# Fitting a nanobody to ribosomal protein bS6

A glutamate on a helix, beside a patch of small hydrophobic residues, marks this site on bS6, a protein of the small ribosomal subunit, here from Saganbacteria. Every structure and binding effect below is predicted by computation rather than measured.

Target: MRDYEALVILKPILTEEQVASFVARAKKKIESKNGEFVKVENMGNRKLPFRMNKHKSEKDGLFILIKFKGEGDIVFALRDDFRIQEDILRHLISHVSEDQKVLIEELEVEHVAEVKEAN

Starting nanobody: QVQLQESGGGLVQPGGSLRLSCAASGLTFGLYHMGWFRQAPGKEREFVAMIRAIFGSTDYADSVKGRFTISRDNGKNTVYLQMDSLKPEDTAVYYCAAQDFLARNPRKISDYISWGQGTQVTVSS

Predicted complex (target, then binder):
């Protein structure tokens, strides 16, 4: 099994119950693909550092980090599930290795519209 | 499978302070609301404080508000209870407990699925 991280940016207006439901849904999807849900971190509301118009640059997002284990096809399943959820503003799923941790941290802090592979 | 272990209890004078710790294992700690309950001799176990998964919001019994502070460290799988301005009526066995993060009633004892063995707190002059 490989280690993965999903960074998910949710609408900041969601209630705690709505966020718990999102986490439960993600956990169920991971486990349905024989994966292991490892950890959830609430990274809090943060300003979106996207290249957005002025109105959107003033908006926050709720940053949730999910750590999990699984096979490569679990990533497809989880991305497909995230894609249809209205409450998700952005998401990124990455395989975690020692060499990849720097890229994930840079994405989390700065939130670039495009992740350059050379980074 | 799930184990909760309290520590930090003891004997203290009125007005004193203690800090309880509860180490958890065998669970995905971030998916659990964590609580403290207490039971004085001859009394029923009662709610003291809880801290929610994910957001870390808290709830306190009226009798301890402003004196007790619950906190959690998800990196250490540990929940804490800082007890200040202790009174003789705070004397009890204190229990750590875990509740599934989808549960909605933070004070309902029957909704807590895992319990520690307890730590004694005695407040006397």
């Amino acid at each position: 099994m490989r280690d993965y991280e999903a960074l998910v940016i949710l609408k900041p207006i969601l209630t705690e119950e709505q966020v718990a439901s999102f986490v439960a849904r993600a956990k169920k999807k991971i486990e349905s693909k024989n994966g292991e849900f490892v950890k959830v971190e609430n990274m809090g509301n943060r300003k979106l550092p996207f290249r957005m118009n002025k109105h959107k640059s003033e908006k926050d997002g709720l940053f949730i980090l999910i750590k999990f284990k699984g096979e490569g096809d679990i990533v497809f399943a989880l991305r497909d599930d995230f894609r249809i959820q209205e409450d998700i503003l952005r998401h990124l799923i990455s395989h975690v290795s020692e060499d990849q941790k720097v890229l994930i941290e840079e994405l989390e802090v700065e939130h670039v519209a495009e992740v350059k592979e050379a980074n | 499978q799930v184990q909760l272990q309290e520590s930090g209890g003891g004997l203290v004078q009125p007005g004193g302070s203690l800090r309880l710790s509860c180490a958890a294992s065998g669970l995905t700690f971030g998916l659990y609301h964590m609580g403290w309950f207490r039971q004085a001799p001859g009394k029923e176990r009662e709610f003291v404080a809880m801290i929610r998964a994910i957001f870390g919001s808290t709830d306190y019994a009226d009798s301890v508000k402003g004196r007790f502070t619950i906190s959690r460290d998800n990196g250490k799988n540990t929940v804490y209870l800082q007890m200040d301005s202790l009174k003789p009526e705070d004397t009890a066995v204190y229990y750590c407990a875990a509740q599934d993060f989808l549960a909605r009633n933070p004070r309902k004892i029957s909704d807590y699925i895992s319990w520690g063995q307890g730590t004694q707190v005695t407040v006397s002059s």

That glutamate is the target's E16. Numbering runs sequentially along each chain, without an antibody scheme. Each trial mutates the parent, the best nanobody so far, in its binding loops, CDR1 to CDR3.

## Trial 1: F101P and R104K

Problem: In CDR3, F101 rests on target A20, V23 and A24, while R104 forms a salt bridge with target E17. What do proline and lysine do here?

Solution: The modelled interface deteriorates, and no reliable pose emerges. Proline may distort the loop, though its effect is not isolated.

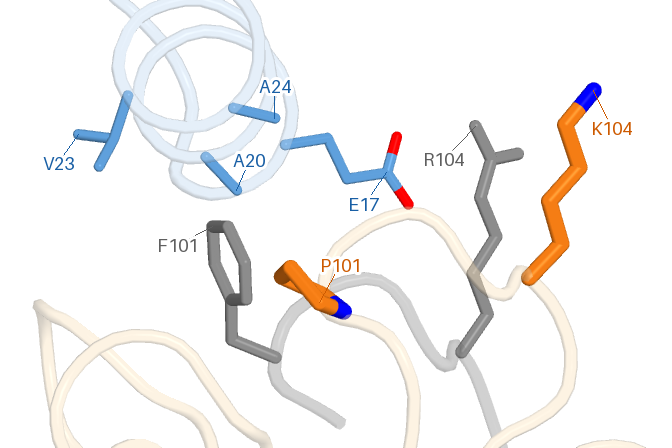
F101P and R104K near target E17, A20, V23 and A24, with old side chains gray, new ones orange and target residues blue. Only one of the repeated predictions is pictured each time, with dashes for its possible hydrogen bonds; the text counts only contacts that most of the models share.

## Trial 2: L31M and F55M

Problem: L31 in CDR1 touches target K27 and F37; F55 in CDR2 touches target E16, V19 and L62. How do two methionines compare?

Solution: The modelled interface holds about level, so the parent stays. M31 adds target V23 and V40, and M55 keeps its partners, suggesting that flexible hydrophobic chains fit. Binder R52 gains a salt bridge to E16, while I54 loses its packing against target N42.

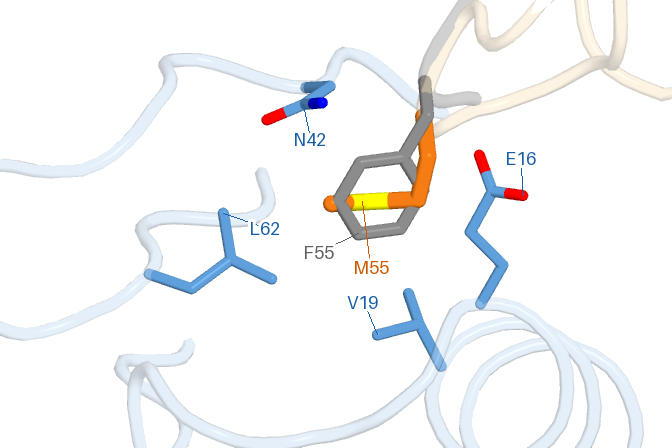
F55M beside target E16, V19, N42 and L62.

## Trial 3: S57D and R104H

Problem: S57 in CDR2 hydrogen-bonds to target E16, and R104 pairs with target E17. What follows from aspartate and histidine?

Solution: The modelled interface deteriorates, leaving the placement uncertain. Aspartate may repel E16, and mostly neutral histidine probably replaces arginine poorly.

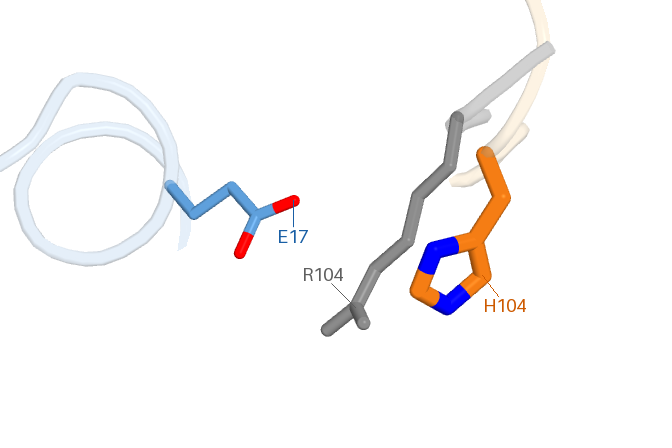
R104H near target E17, overlaid on the parent's pose.

## Trial 4: R52W and S57D

Problem: R52 in CDR2 grazes target E16, the partner of S57. What if they become tryptophan and aspartate?

Solution: This pair makes the modelled interface deteriorate. No dependable pose shows why, but removing positive charge and adding negative charge near a glutamate is plausibly costly.

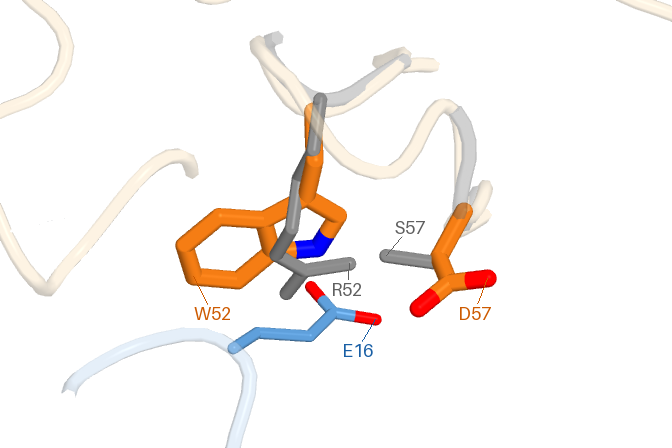
R52W and S57D near target E16, overlaid on the parent's pose.

## Trial 5: F55R and S57N

Problem: F55 and S57 both contact target E16. How do arginine and asparagine fare beside this acid?

Solution: The modelled interface deteriorates, with no clear docking. Arginine offers a complementary charge but may suit F55's hydrophobic partners, target V19 and L62, poorly.

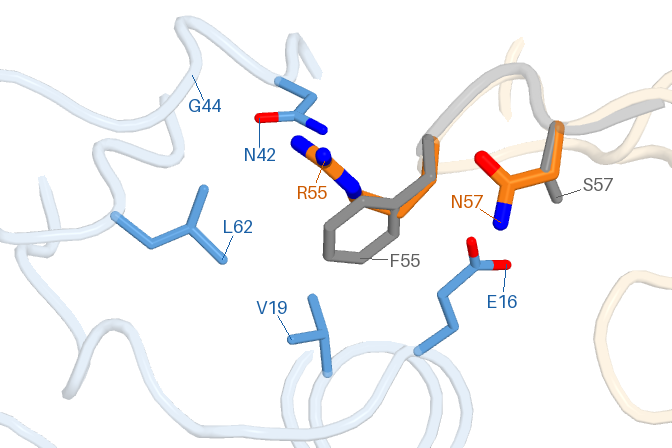
F55R and S57N on the parent's pose, near target E16, V19 and L62.

## Trial 6: F55I

Problem: F55 lies against target E16, V19 and L62. What happens with isoleucine alone?

Solution: The modelled interface deteriorates, and the pose becomes doubtful. Hydrophobicity seems insufficient; branching next to the backbone may fit badly here.

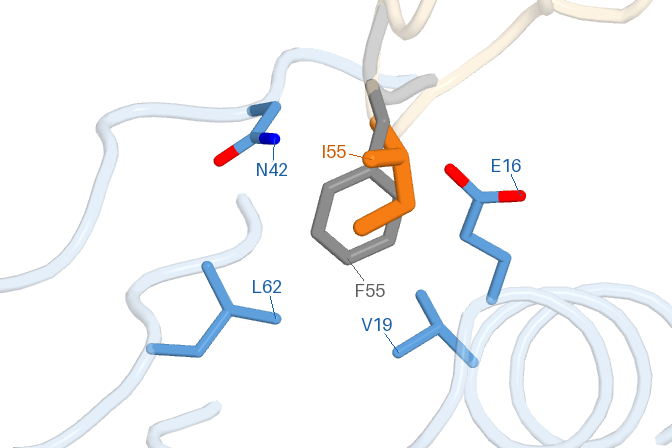
F55I beside target E16, V19, N42 and L62.

## Trial 7: I54Y and F55M

Problem: I54 in CDR2 touches target V23 and N42, with a backbone hydrogen bond to N42. What does tyrosine do, with methionine replacing F55 against target V19 and L62?

Solution: Together they make the modelled interface deteriorate. Contacts are unresolved, but F55M is tolerated in trial 2, so suspicion falls on tyrosine's bulk.

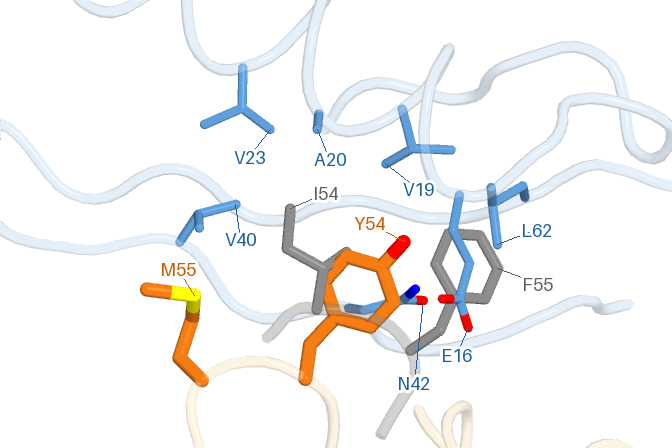
I54Y and F55M among target E16, V19, V23, N42 and L62.

## Trial 8: G30S

Problem: G30 in CDR1 hardly reaches target V40. What difference does a small polar side chain make?

Solution: The modelled interface improves greatly, and G30S is carried forward. S30 packs against V40 and hydrogen-bonds to its backbone, although binder I54 loses its packing on target N42. Serine probably anchors the loop to the target's strand.

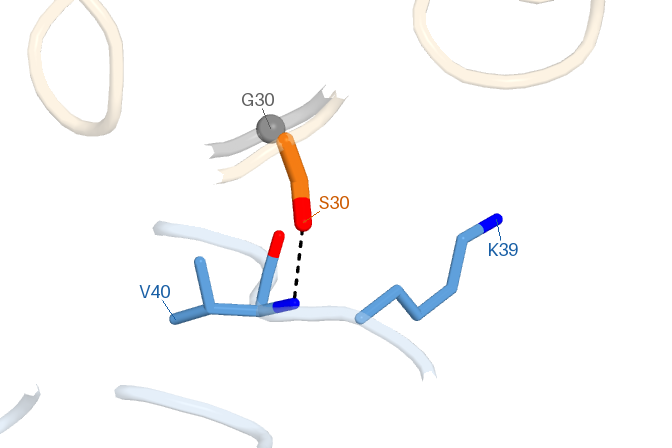
G30S beside target K39 and V40.

## Trial 9: L31I and F55W

Problem: L31 meets target K27 and F37, and F55 covers target E16, V19 and L62. How do an isomer and a larger ring perform?

Solution: The modelled interface deteriorates sharply, without a trustworthy pose. Tryptophan may be too large, though isoleucine could also contribute.

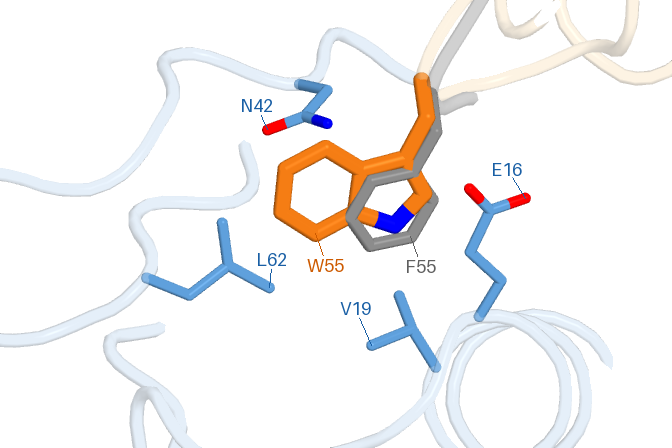
F55W on the parent's pose, near target E16, V19 and L62.

## Trial 10: R104E

Problem: R104 makes a salt bridge to target E17. What does reversing its charge do?

Solution: The modelled interface deteriorates. E104 finds no stable partner, and binder L102 loses target A20. Attraction to E17 has likely become repulsion.

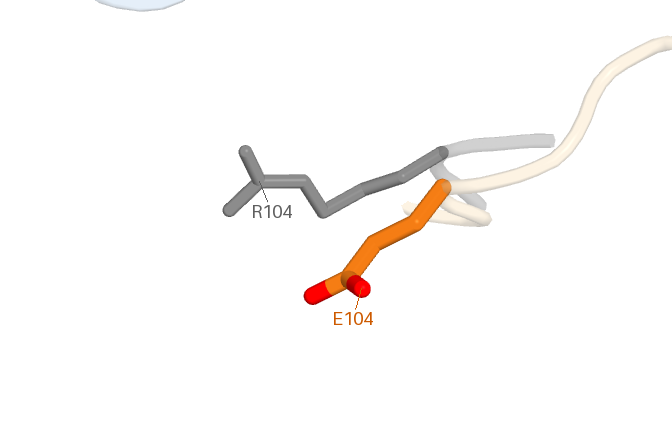
R104E with the parent overlaid on the new pose and no target residue close enough to draw.

## Trial 11: S30F and F55H

Problem: S30 bonds to the backbone of target V40, and F55 contacts target E16, V19 and L62. What about phenylalanine and histidine?

Solution: A large deterioration of the modelled interface follows, and the pose is unsettled. Phenylalanine lacks serine's hydroxyl, and histidine may be too polar for its surroundings.

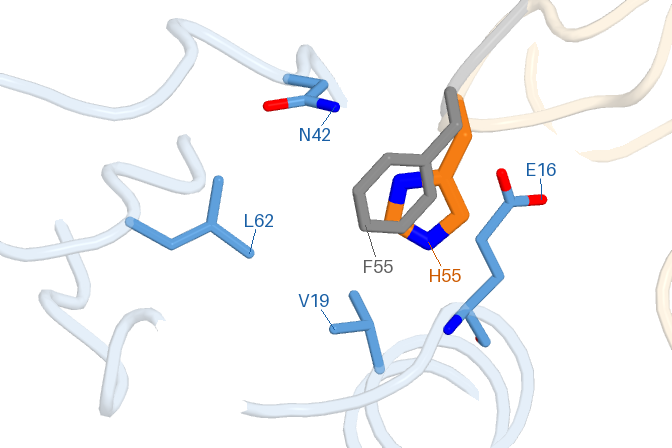
F55H on the parent's pose, near target E16, V19 and L62.

## Trial 12: F55L and R104K

Problem: F55 sits on target E16, V19 and L62, while R104 pairs with target E17. How do leucine and lysine compare?

Solution: The modelled interface improves, and both mutations join the parent. L55 keeps those partners, while K104 only brushes E17. Binder R52 now packs against E16, and binder I54 against V19. Compact leucine may let CDR2 settle closer, but neither mutation can claim sole credit.

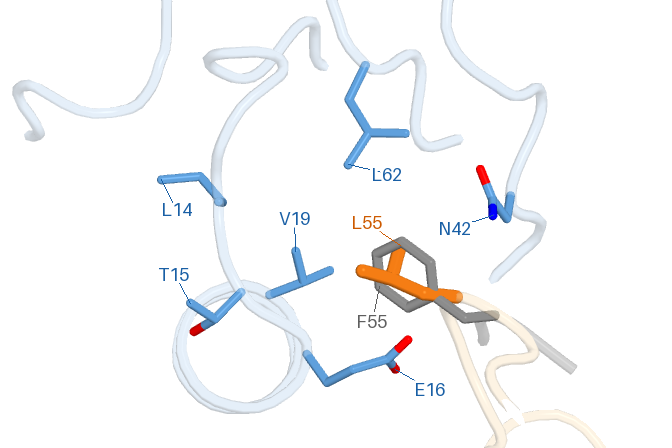
F55L near target T15, E16, V19 and L62.

## Trial 13: L55R and K104R

Problem: L55 touches target E16, V19 and L62, and K104 skims target E17. What if both become arginine?

Solution: The modelled interface deteriorates severely, with no convincing placement. Since earlier parents carry R104, the likelier cause is charge at position 55.

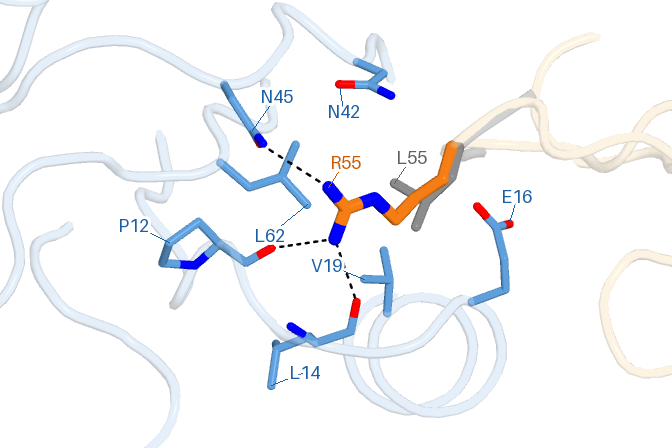
L55R near target L14, E16, V19 and L62.

## Trial 14: K104I

Problem: K104 makes only marginal contact with target E17. How does a hydrophobic replacement fare?

Solution: With isoleucine, the modelled interface deteriorates. I104 has no lasting target contact, suggesting that even a loosely placed positive charge helps.

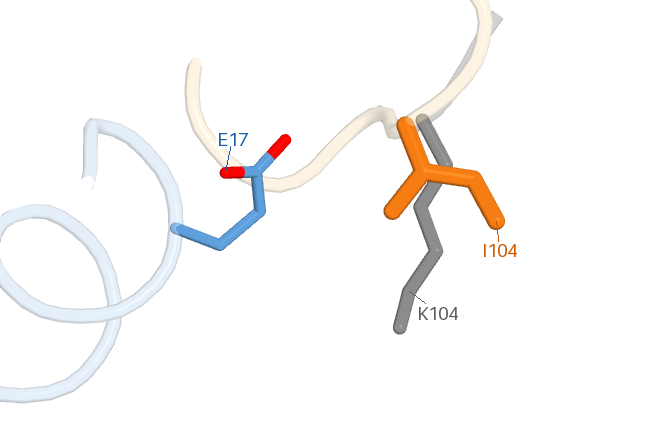
K104I near target E17.

## Trial 15: T28Q and K104N

Problem: T28 in CDR1 lightly touches target V38 and K39, as K104 does target E17. What do two amides change?

Solution: The modelled interface deteriorates markedly, and no firm pose remains. Lost charge may contribute, but these faint contacts do not explain so large an effect.

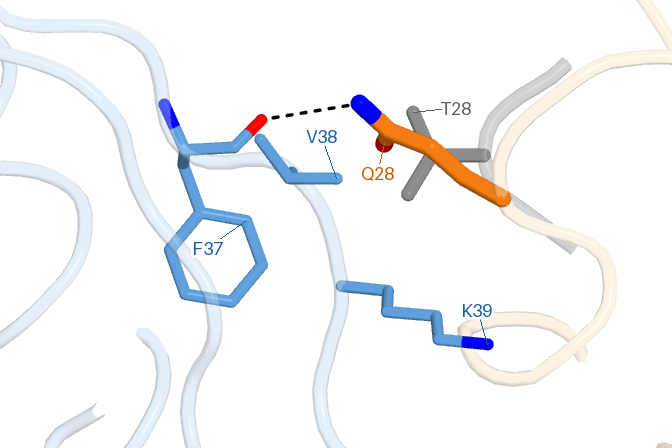
T28Q beside target F37, V38 and K39.

## Trial 16: R52G and F101L

Problem: R52 leans on target E16, and F101 on target A20, V23 and A24. What happens when both shrink?

Solution: The modelled interface improves, and both mutations are kept. L101 retains those partners, while G52 scarcely meets E16. Binder H33 now packs against E16, and binder A53 gains a backbone hydrogen bond to it. Binder I54 gains target V40, though it and L102 lose A20. Removing arginine may let E16 approach the loop's backbone, but the two mutations are not tested separately.

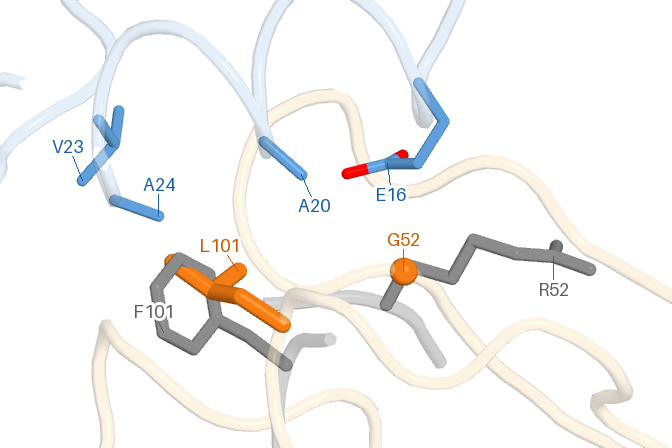
R52G and F101L with target E16, A20, V23 and A24.

## Trial 17: A53R and L102A

Problem: A53 in CDR2 bonds through its backbone to target E16, and L102 in CDR3 touches target A24. What comes of enlarging one and trimming the other?

Solution: The modelled interface deteriorates steeply, so the parent stays. The pose is uncertain; arginine may crowd the loop around E16, while alanine may give up packing.

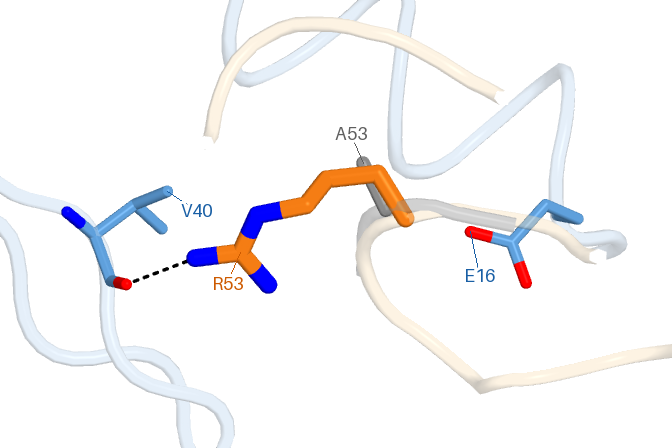
A53R near target E16 and V40.

## The resulting design

The best design comes from trial 16 and carries G30S, R52G, F55L, F101L and R104K. Its interface is confidently modelled and greatly improved over the start.

Final nanobody: QVQLQESGGGLVQPGGSLRLSCAASGLTFSLYHMGWFRQAPGKEREFVAMIGAILGSTDYADSVKGRFTISRDNGKNTVYLQMDSLKPEDTAVYYCAAQDLLAKNPRKISDYISWGQGTQVTVSS

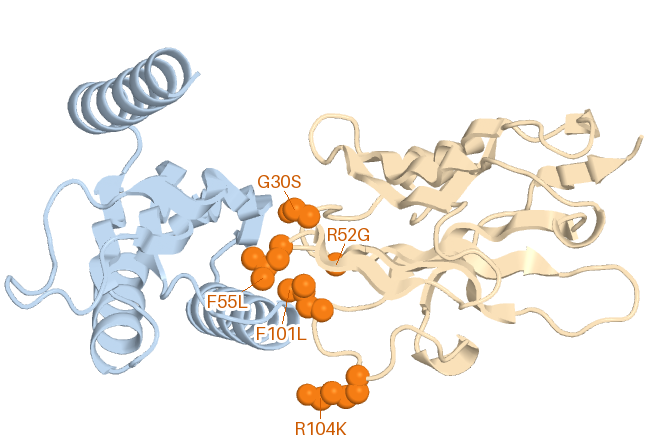
The whole complex, with the target pale blue, the binder pale orange and side chains that differ from the start as orange spheres.

## What this target wants

The predictions favor a CDR2 that cradles target E16 with backbone hydrogen bonds from residues 53 to 57, plus the hydroxyl of S57. Glycine at binder position 52 may make room for this arrangement. In CDR1, the clearest single gain is serine at 30, bonding to the backbone of target V40.

Around these anchors, the models favor medium-sized hydrophobic side chains: binder I54 and L55 over target V19, V23, V40 and L62, binder L101 and L102 along the helix at target A20, V23 and A24, and binder L31 against target K27 and F37. They also favor a positive charge at binder position 104, where lysine forms a salt bridge with target E17 in the final model.

The predictions disfavor isoleucine at binder position 55 and loss of positive charge at 104. Less certainly, because these mutations come only in pairs, they discourage arginine, histidine or tryptophan at 55, aspartate at 57, and bulkier residues at 30, 53 and 54.